# Fitting a nanobody to an acidic, partly hydrophobic site on DNA polymerase V

A surface that mixes carboxylates, hydrophobic side chains and exposed backbone poses an awkward chemical problem. Covering the nonpolar parts is favorable, but each polar group taken out of water needs a new partner. The site here, on the autoproteolytic subunit of bacterial translesion error-prone DNA polymerase V, was of this kind, with a glutamate-rich loop leading into a largely hydrophobic strand.

Target sequence: MRVTYLGVSESAAFIAANSVRIPLYVDSVSAGFPSPAQDFVEKSLDLNEFCVAHPNATFYVRAQGDSMIEAGIHSGDVLVVDRSLTARHGDIVIACIHGEMTVKTLELKPNVLLRPKNKAYKAIHITEESELEIFGVVTGVVRKYERG

Starting nanobody: EVQLVESGGGLVQPGGSLRLSCAASGFSFSSNFNIHWVRRAPGKGEELVARISNFAGFTYYADSVKGRFTISADISKNTAYLQMNSLRVEDTAVYYCARPRNPTTLTSNVERLDHWGQGTLVTVSS

A model of the two together, with the target as the first chain:
């Protein structure tokens, strides 16, 4: 899967001009018998606060292609990418390999590879001679449905 | 602040051995680490000699040193080592310990290394 860095200027990932809290309506998420914590759910949500744990280290990219469709990532999706996280086995990462920016699942054991989440694509095996850079960990996906 | 301090250089005869040390501070080898040994011979550019990384479990050696040099690390001492055996005159160089800013970067391009020690001189001469 290719990505287009939305490149939000240094400001786009780091500027929420205003906090925008919108009602969040949910069922009870836990019935702790006999828990006194039967207070329910948040009454409001700001998506920036929900999606972005480290604003100074977070950026957005737009996904292109279908190599991650089995992970729920579709072409045109906006990916939330956190640069402050150290990538671990099983993380979805933004990586540069063979000079190309890509989105894949990182596997470290038993072997190091970048695995697509689509059976039609082959994994990229990483060797001691590879040039690999991991730019960040994908922590969220935002998909907007267009009307029309 | 990330610091790397090399030691163990000196004068040795051809066929001899030396062990270089790279003491690290400002980060811990119990986390991800990626330590490179790079050398600069007189009148020559920089050559990546060896790399050790716990991120991917890879070690790397330049063809010029395979079978003669061994890179290792001691996590408890936060120190990487380069054991140099069967030294040759062409191994004469200043040896540097270096790492990329991101320990998950795998590269043979020394321009991608961001933190460098001061270097230790190894002279192989009769």
């Amino acid at each position: 899967m290719r990505v287009t860095y939305l490149g939000v200027s240094e400001s786009a990932a780091f500027i929420a001009a205003n906090s925008v809290r919108i009602p969040l309506y949910v069922d009870s998420v836990s019935a702790g018998f006999p828990s006194p914590a039967q207070d329910f759910v948040e009454k409001s949500l700001d998506l920036n606060e929900f999606c972005v744990a480290h604003p100074n280290a977070t950026f957005y990219v737009r996904a292109q292609g279908d190599s991650m469709i089995e992970a729920g990532i579709h072409s045109g999706d906006v990916l939330v990418v956190d640069r402050s996280l150290t990538a671990r086995h099983g993380d979805i990462v933004i990586a540069c390999i063979h000079g190309e920016m890509t989105v894949k699942t990182l596997e470290l054991k038993p072997n190091v590879l970048l695995r697509p989440k689509n059976k039609a694509y082959k994994a990229i095996h990483i060797t001691e001679e590879s040039e690999l850079e991991i730019f960040g960990v994908v922590t969220g996906v935002v998909r907007k449905y267009e009307r029309g | 602040e990330v610091q790397l301090v090399e030691s163990g250089g000196g004068l040795v005869q051809p066929g001899g051995s030396l062990r270089l040390s790279c003491a690290a501070s400002g980060f811990s080898f119990s986390s991800n680490f990626n330590i490179h040994w790079v050398r600069r011979a007189p009148g020559k550019g920089e050559e990546l000699v060896a790399r050790i990384s716990n991120f991917a479990g890879f070690t790397y050696y330049a063809d010029s040193v395979k079978g003669r040099f061994t890179i290792s690390a001691d996590i408890s001492k936060n120190t990487a080592y380069l054991q140099m055996n069967s030294l040759r005159v062409e191994d004469t160089a200043v040896y540097y310990c270096a790492r990329p800013r991101n320990p998950t970067t795998l590269t043979s391009n020394v321009e991608r290394l961001d933190h460098w020690g001061q270097g230790t001189l190894v002279t192989v001469s009769s």

All structures and binding outcomes described here were predicted by computation, not measured.

In the starting model, the nanobody's CDR2 lay against target L106, L108, V112 and I126 through E128, while CDR3 ran along target E131 through I134. Both chains had a leucine at position 106. Each mutant was made from, and compared with, the current lead, initially the starting nanobody.

## 1. S108R

S108R, in CDR3, was superior to the starting design by the score. The serine had hydrogen-bonded to target E131 through its backbone, and the arginine kept that bond. Elsewhere, binder F55 gained packing against target I134.

No new salt bridge appeared, but a positive charge plausibly suited a loop carrying target E128, E129 and E131. The edit was carried forward.

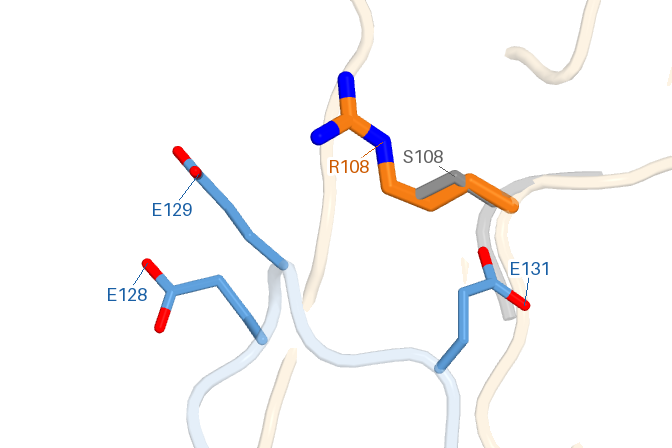
S108R near target E128, E129 and E131, with the old side chain in gray, the new one in orange and target residues in blue. Here and below, any dashes link polar atoms that lie close in one sampled model; the text goes by what most predictions agree on, which may be fewer bonds.

## 2. R112N

By the score, R112N was far inferior to the current lead. This CDR3 arginine had formed a salt bridge with target E133, and the mutant could not be placed reliably on the target. Asparagine is neutral and much shorter, so the loss of charge and reach was the likely cause.

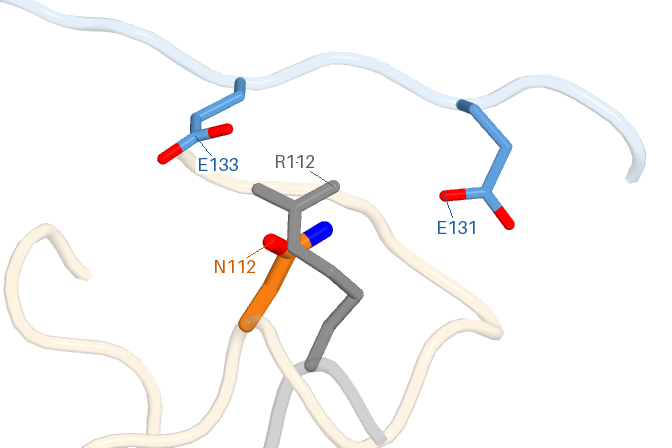
R112N, shown with target E131 and E133.

## 3. L106Y

The CDR3 edit L106Y proved far inferior by the score. Binder L106 had both packed against target L132 and shared a backbone-to-backbone hydrogen bond with it. With tyrosine, the binding geometry became uncertain.

Tyrosine has the same backbone groups as leucine, which pointed to the side chain. Its longer, rigid ring may not have fitted where the two main chains came together.

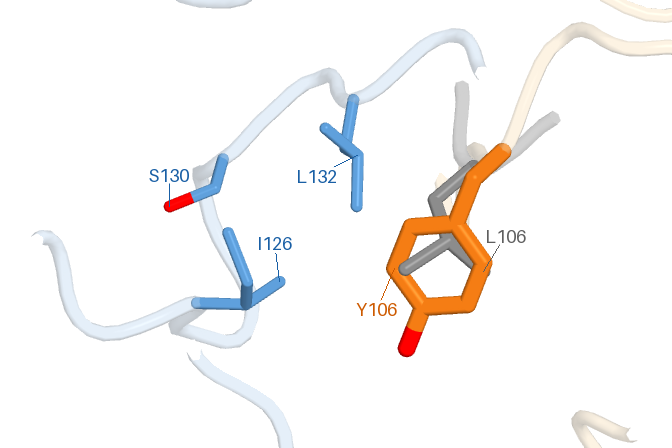
Binder edit L106Y beside target I126, S130 and L132.

## 4. T105S

T105S came out inferior by the score. The CDR3 threonine had only grazed target L132 and E133, yet the serine mutant had no well-defined pose. Those light contacts did not explain the result, though threonine's branched side chain may have helped to hold the loop in shape.

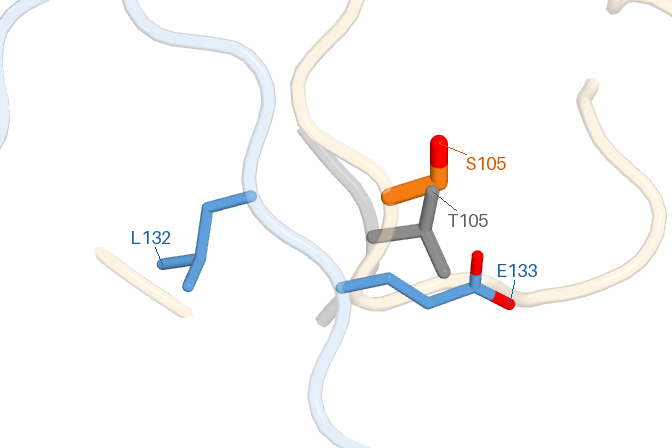
T105S, with target L132 and E133.

## 5. T107N

With T107N, also in CDR3, the design was far inferior by the score. The threonine had hydrogen-bonded to target E131, whereas asparagine gave no dependable model of the complex. An amide can also donate a hydrogen bond, but its donor sits farther from the backbone and may have been poorly placed for this partner.

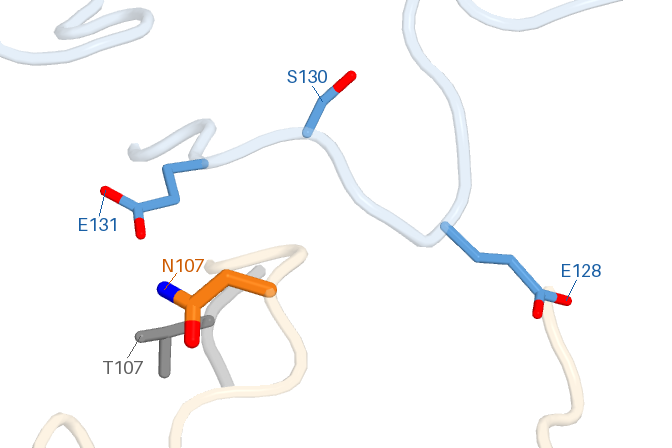
T107N alongside target E128, S130 and E131.

## 6. R112Y

R112Y was inferior by the score, and by a wide margin. In place of the CDR3 arginine's salt bridge to target E133, the prediction offered no trustworthy arrangement. Tyrosine is longer than asparagine and can donate a hydrogen bond, yet both fared badly, suggesting that the positive charge mattered.

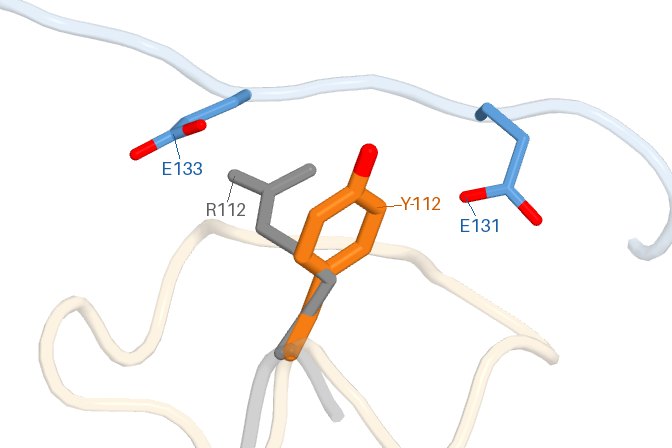
R112Y, shown with target E131 and E133.

## 7. R51Q

The score rated R51Q, in CDR2, far inferior to the current lead. The arginine had hydrogen-bonded to the backbone of target E128, and the mutant's position on the target was unresolved. Glutamine may have been too short to make that bond, and it also removed a positive charge beside the acidic loop.

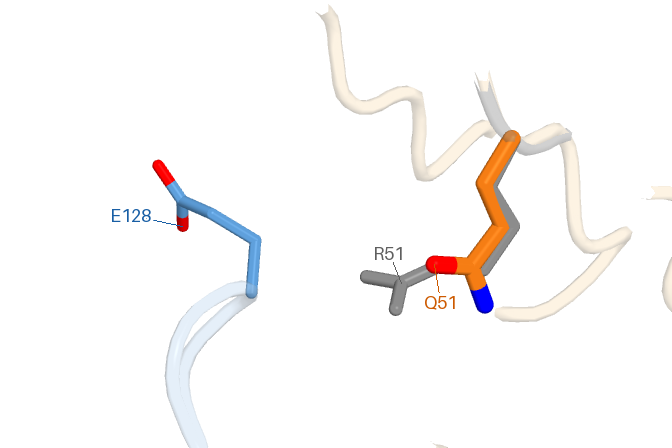
R51Q near target E128, with the mutant laid onto the earlier design's pose.

## 8. F55L

F55L gave a mutant that was far inferior by the score. This CDR2 phenylalanine had rested against a hydrophobic cluster of target L106, L108 and I134. With leucine, no convincing complex emerged. Hydrophobicity alone was apparently not enough, and the cluster probably called for the size and flat shape of the phenyl ring.

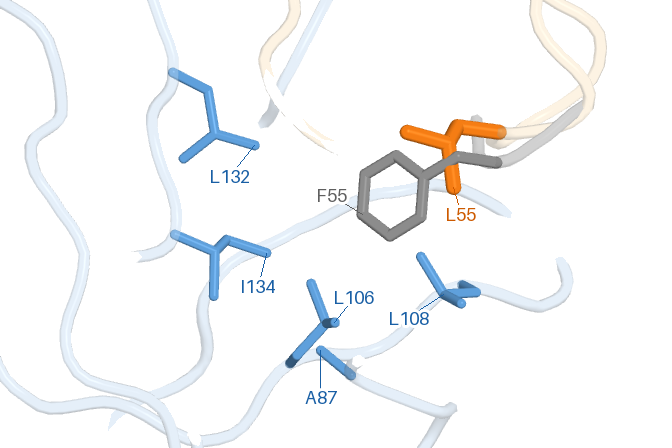
F55L superimposed on the earlier design's pose, among target A87, L106, L108, L132 and I134.

## 9. A56F

A56F, at the next CDR2 position, was far superior by the score. Alanine had scarcely reached target V112, while phenylalanine packed against both V112 and target L132. Binder F55 also gained contact with target A87, and binder Y60 with target E128 and E129. In exchange, packing was lost between binder N32 and target T86, and between binder L106 and target L132.

The ring most likely covered nonpolar surface that a methyl group had left open, although the surrounding shifts may have contributed. The current lead became A56F/S108R.

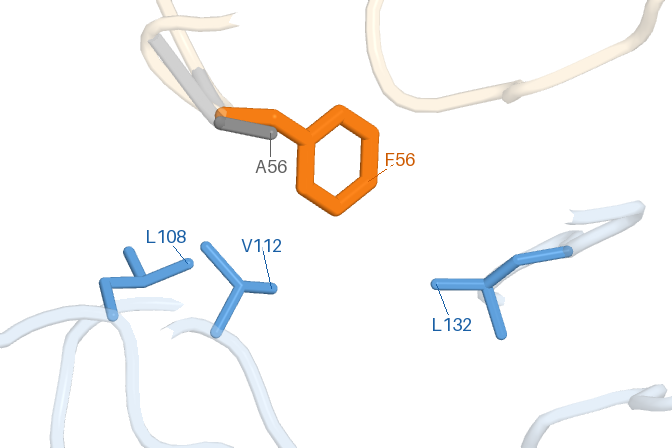
A56F, with target L108, V112 and L132.

## 10. T59A

T59A left the design about level by the score. Threonine and alanine alike only brushed target E128 from this CDR2 position, so the hydroxyl seemed to contribute little. Binder L106 regained its packing against target L132 without evident benefit, and the edit was not kept.

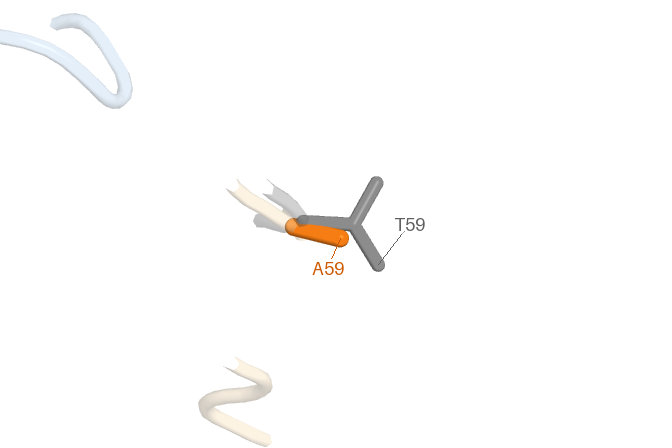
T59A, with no target residue close enough to be drawn.

## 11. T104Y

By the score, the CDR3 edit T104Y was superior. In the current lead, the threonine had made only glancing contact with target T86, L132 and I134. Tyrosine packed against target T86, hydrogen-bonded to it, and formed a main-chain hydrogen bond with the backbone of target I134.

Nearby, binder F55 gained packing on target T86, binder F56 reached target I134, and binder N102 added a hydrogen bond to target E133. Binder L106 lost its contact with target S130. A ring tipped with a hydroxyl plausibly suited the target threonine, which offers both a methyl group and a hydroxyl. The current lead became A56F/T104Y/S108R.

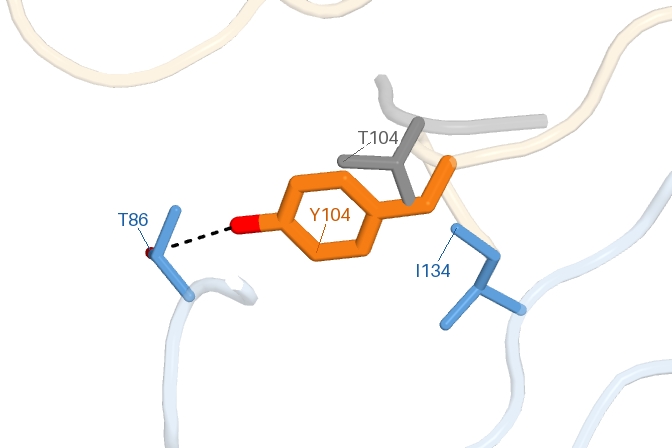
T104Y beside target T86 and I134.

## 12. T107S

T107S was essentially tied with the current lead by the score. Serine preserved the CDR3 hydrogen bond to target E131, though binder R108 lost packing against target E129. Taken with T107N, this suggested that the position needed a hydroxyl close to the backbone and could spare the methyl group. The current lead kept its threonine.

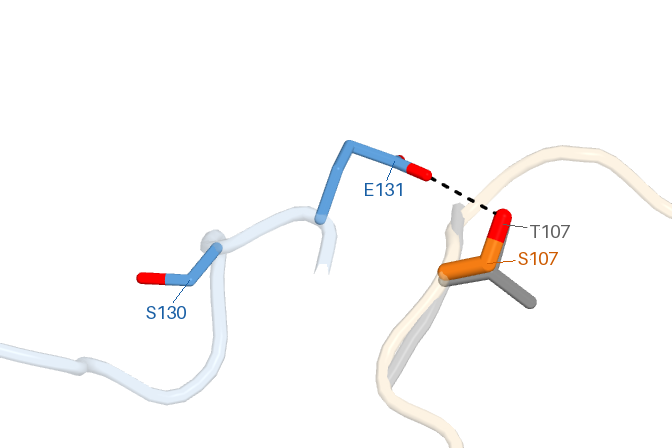
T107S, shown with target S130 and E131.

## 13. F56V

F56V was inferior by the score. The CDR2 phenylalanine had spanned target V112, L132 and I134, and of these valine reached only V112. Binder F55 also lost packing against target T86, A87 and L106. Binder Y104 gained a hydrogen bond to the backbone of target A87 and packing on target I134, which evidently did not compensate.

Like the original alanine, valine seemed too small to bridge this patch, and phenylalanine stayed.

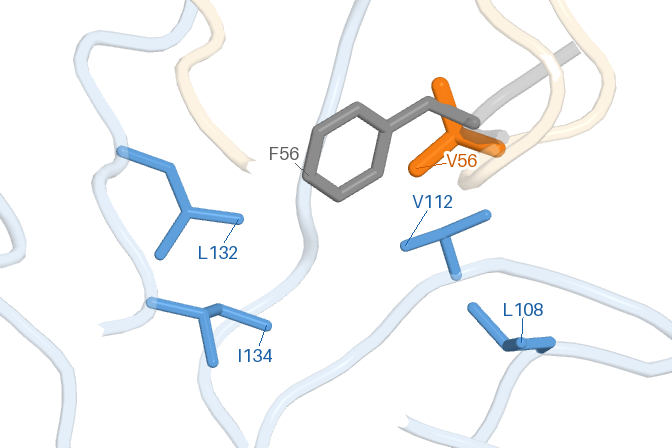
F56V among target L108, V112, L132 and I134.

## 14. N102Y

The CDR3 mutant N102Y was far inferior by the score. Asparagine had packed against target E133 and hydrogen-bonded both to it and to the backbone of target I134. Tyrosine kept none of this and merely skimmed target R83, while binder F55 lost contact with target T86.

A compact amide can donate and accept hydrogen bonds close to a strand, and the bulky ring probably could not occupy that space.

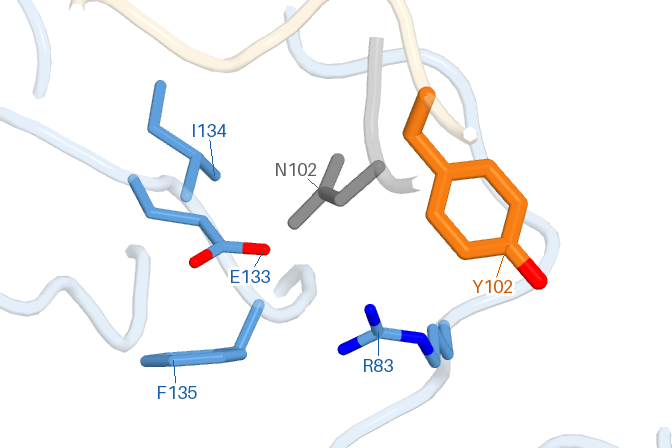
N102Y, with target R83, E133, I134 and F135.

## 15. F55W

F55W turned out far inferior by the score. The CDR2 phenylalanine had contacted target T86, A87, L106, L108 and I134. Tryptophan added a hydrogen bond to the backbone of target A87 but gave up target T86 and L108, and binder F56 lost target I134. New packing of binder Y104 on target I134 and binder L106 on target S130 did not make up the difference.

Since the smaller leucine had also fared badly, the site appeared to select for shape, with phenylalanine the closest fit of the three.

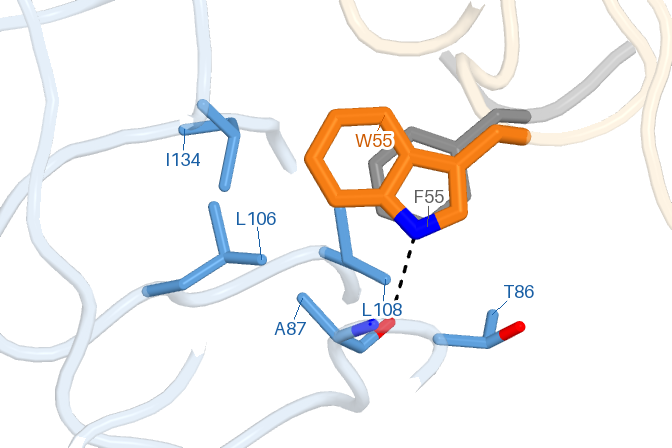
F55W among target T86, A87, L106, L108 and I134.

## The final design and what this target wants

The best design overall was A56F/T104Y/S108R. It was far superior to the start by the score, and its interface was predicted with confidence.

Final sequence: EVQLVESGGGLVQPGGSLRLSCAASGFSFSSNFNIHWVRRAPGKGEELVARISNFFGFTYYADSVKGRFTISADISKNTAYLQMNSLRVEDTAVYYCARPRNPYTLTRNVERLDHWGQGTLVTVSS

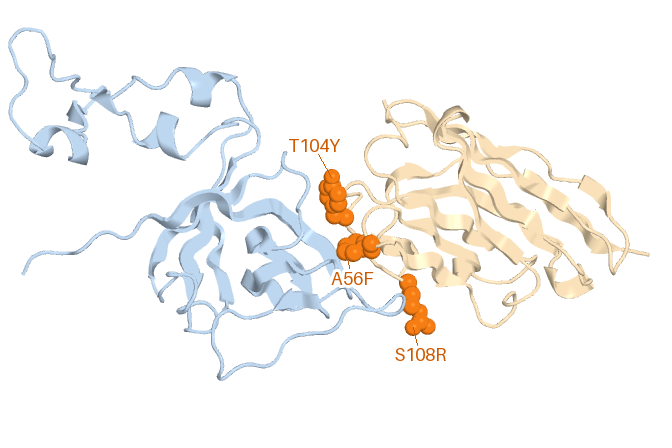
The whole final complex, with the target in pale blue, the binder in pale orange and the A56F/T104Y/S108R side chains as orange spheres.

In CDR2, the predictions favored aromatic rings sized to the target's hydrophobic patch. Binder F55 covered target L106, L108 and I134, and binder F56 bridged target V112, L132 and I134. Binder F58 and Y60 extended the packing toward the acidic loop, though neither was edited.

In CDR3, they favored close hydrogen bonding along the target strand. Binder Y104 and L106 paired with the backbones of target I134 and L132, with the tyrosine also reaching target T86. Compact polar groups suited the target's glutamates: an amide at binder 102 for E133, and a threonine or serine hydroxyl at binder 107 for E131. Arginine was preferred at binder 51, 108 and 112, all facing acidic parts of the site.

The predictions disfavored neutral replacements for binder R51 or R112, a smaller or larger residue at 55, small side chains at 56, tyrosine at 102 or 106, serine at 105 and asparagine at 107. Predicted binding improved when larger side chains replaced small ones that had been doing little, and it usually fell when a well-engaged side chain was swapped out.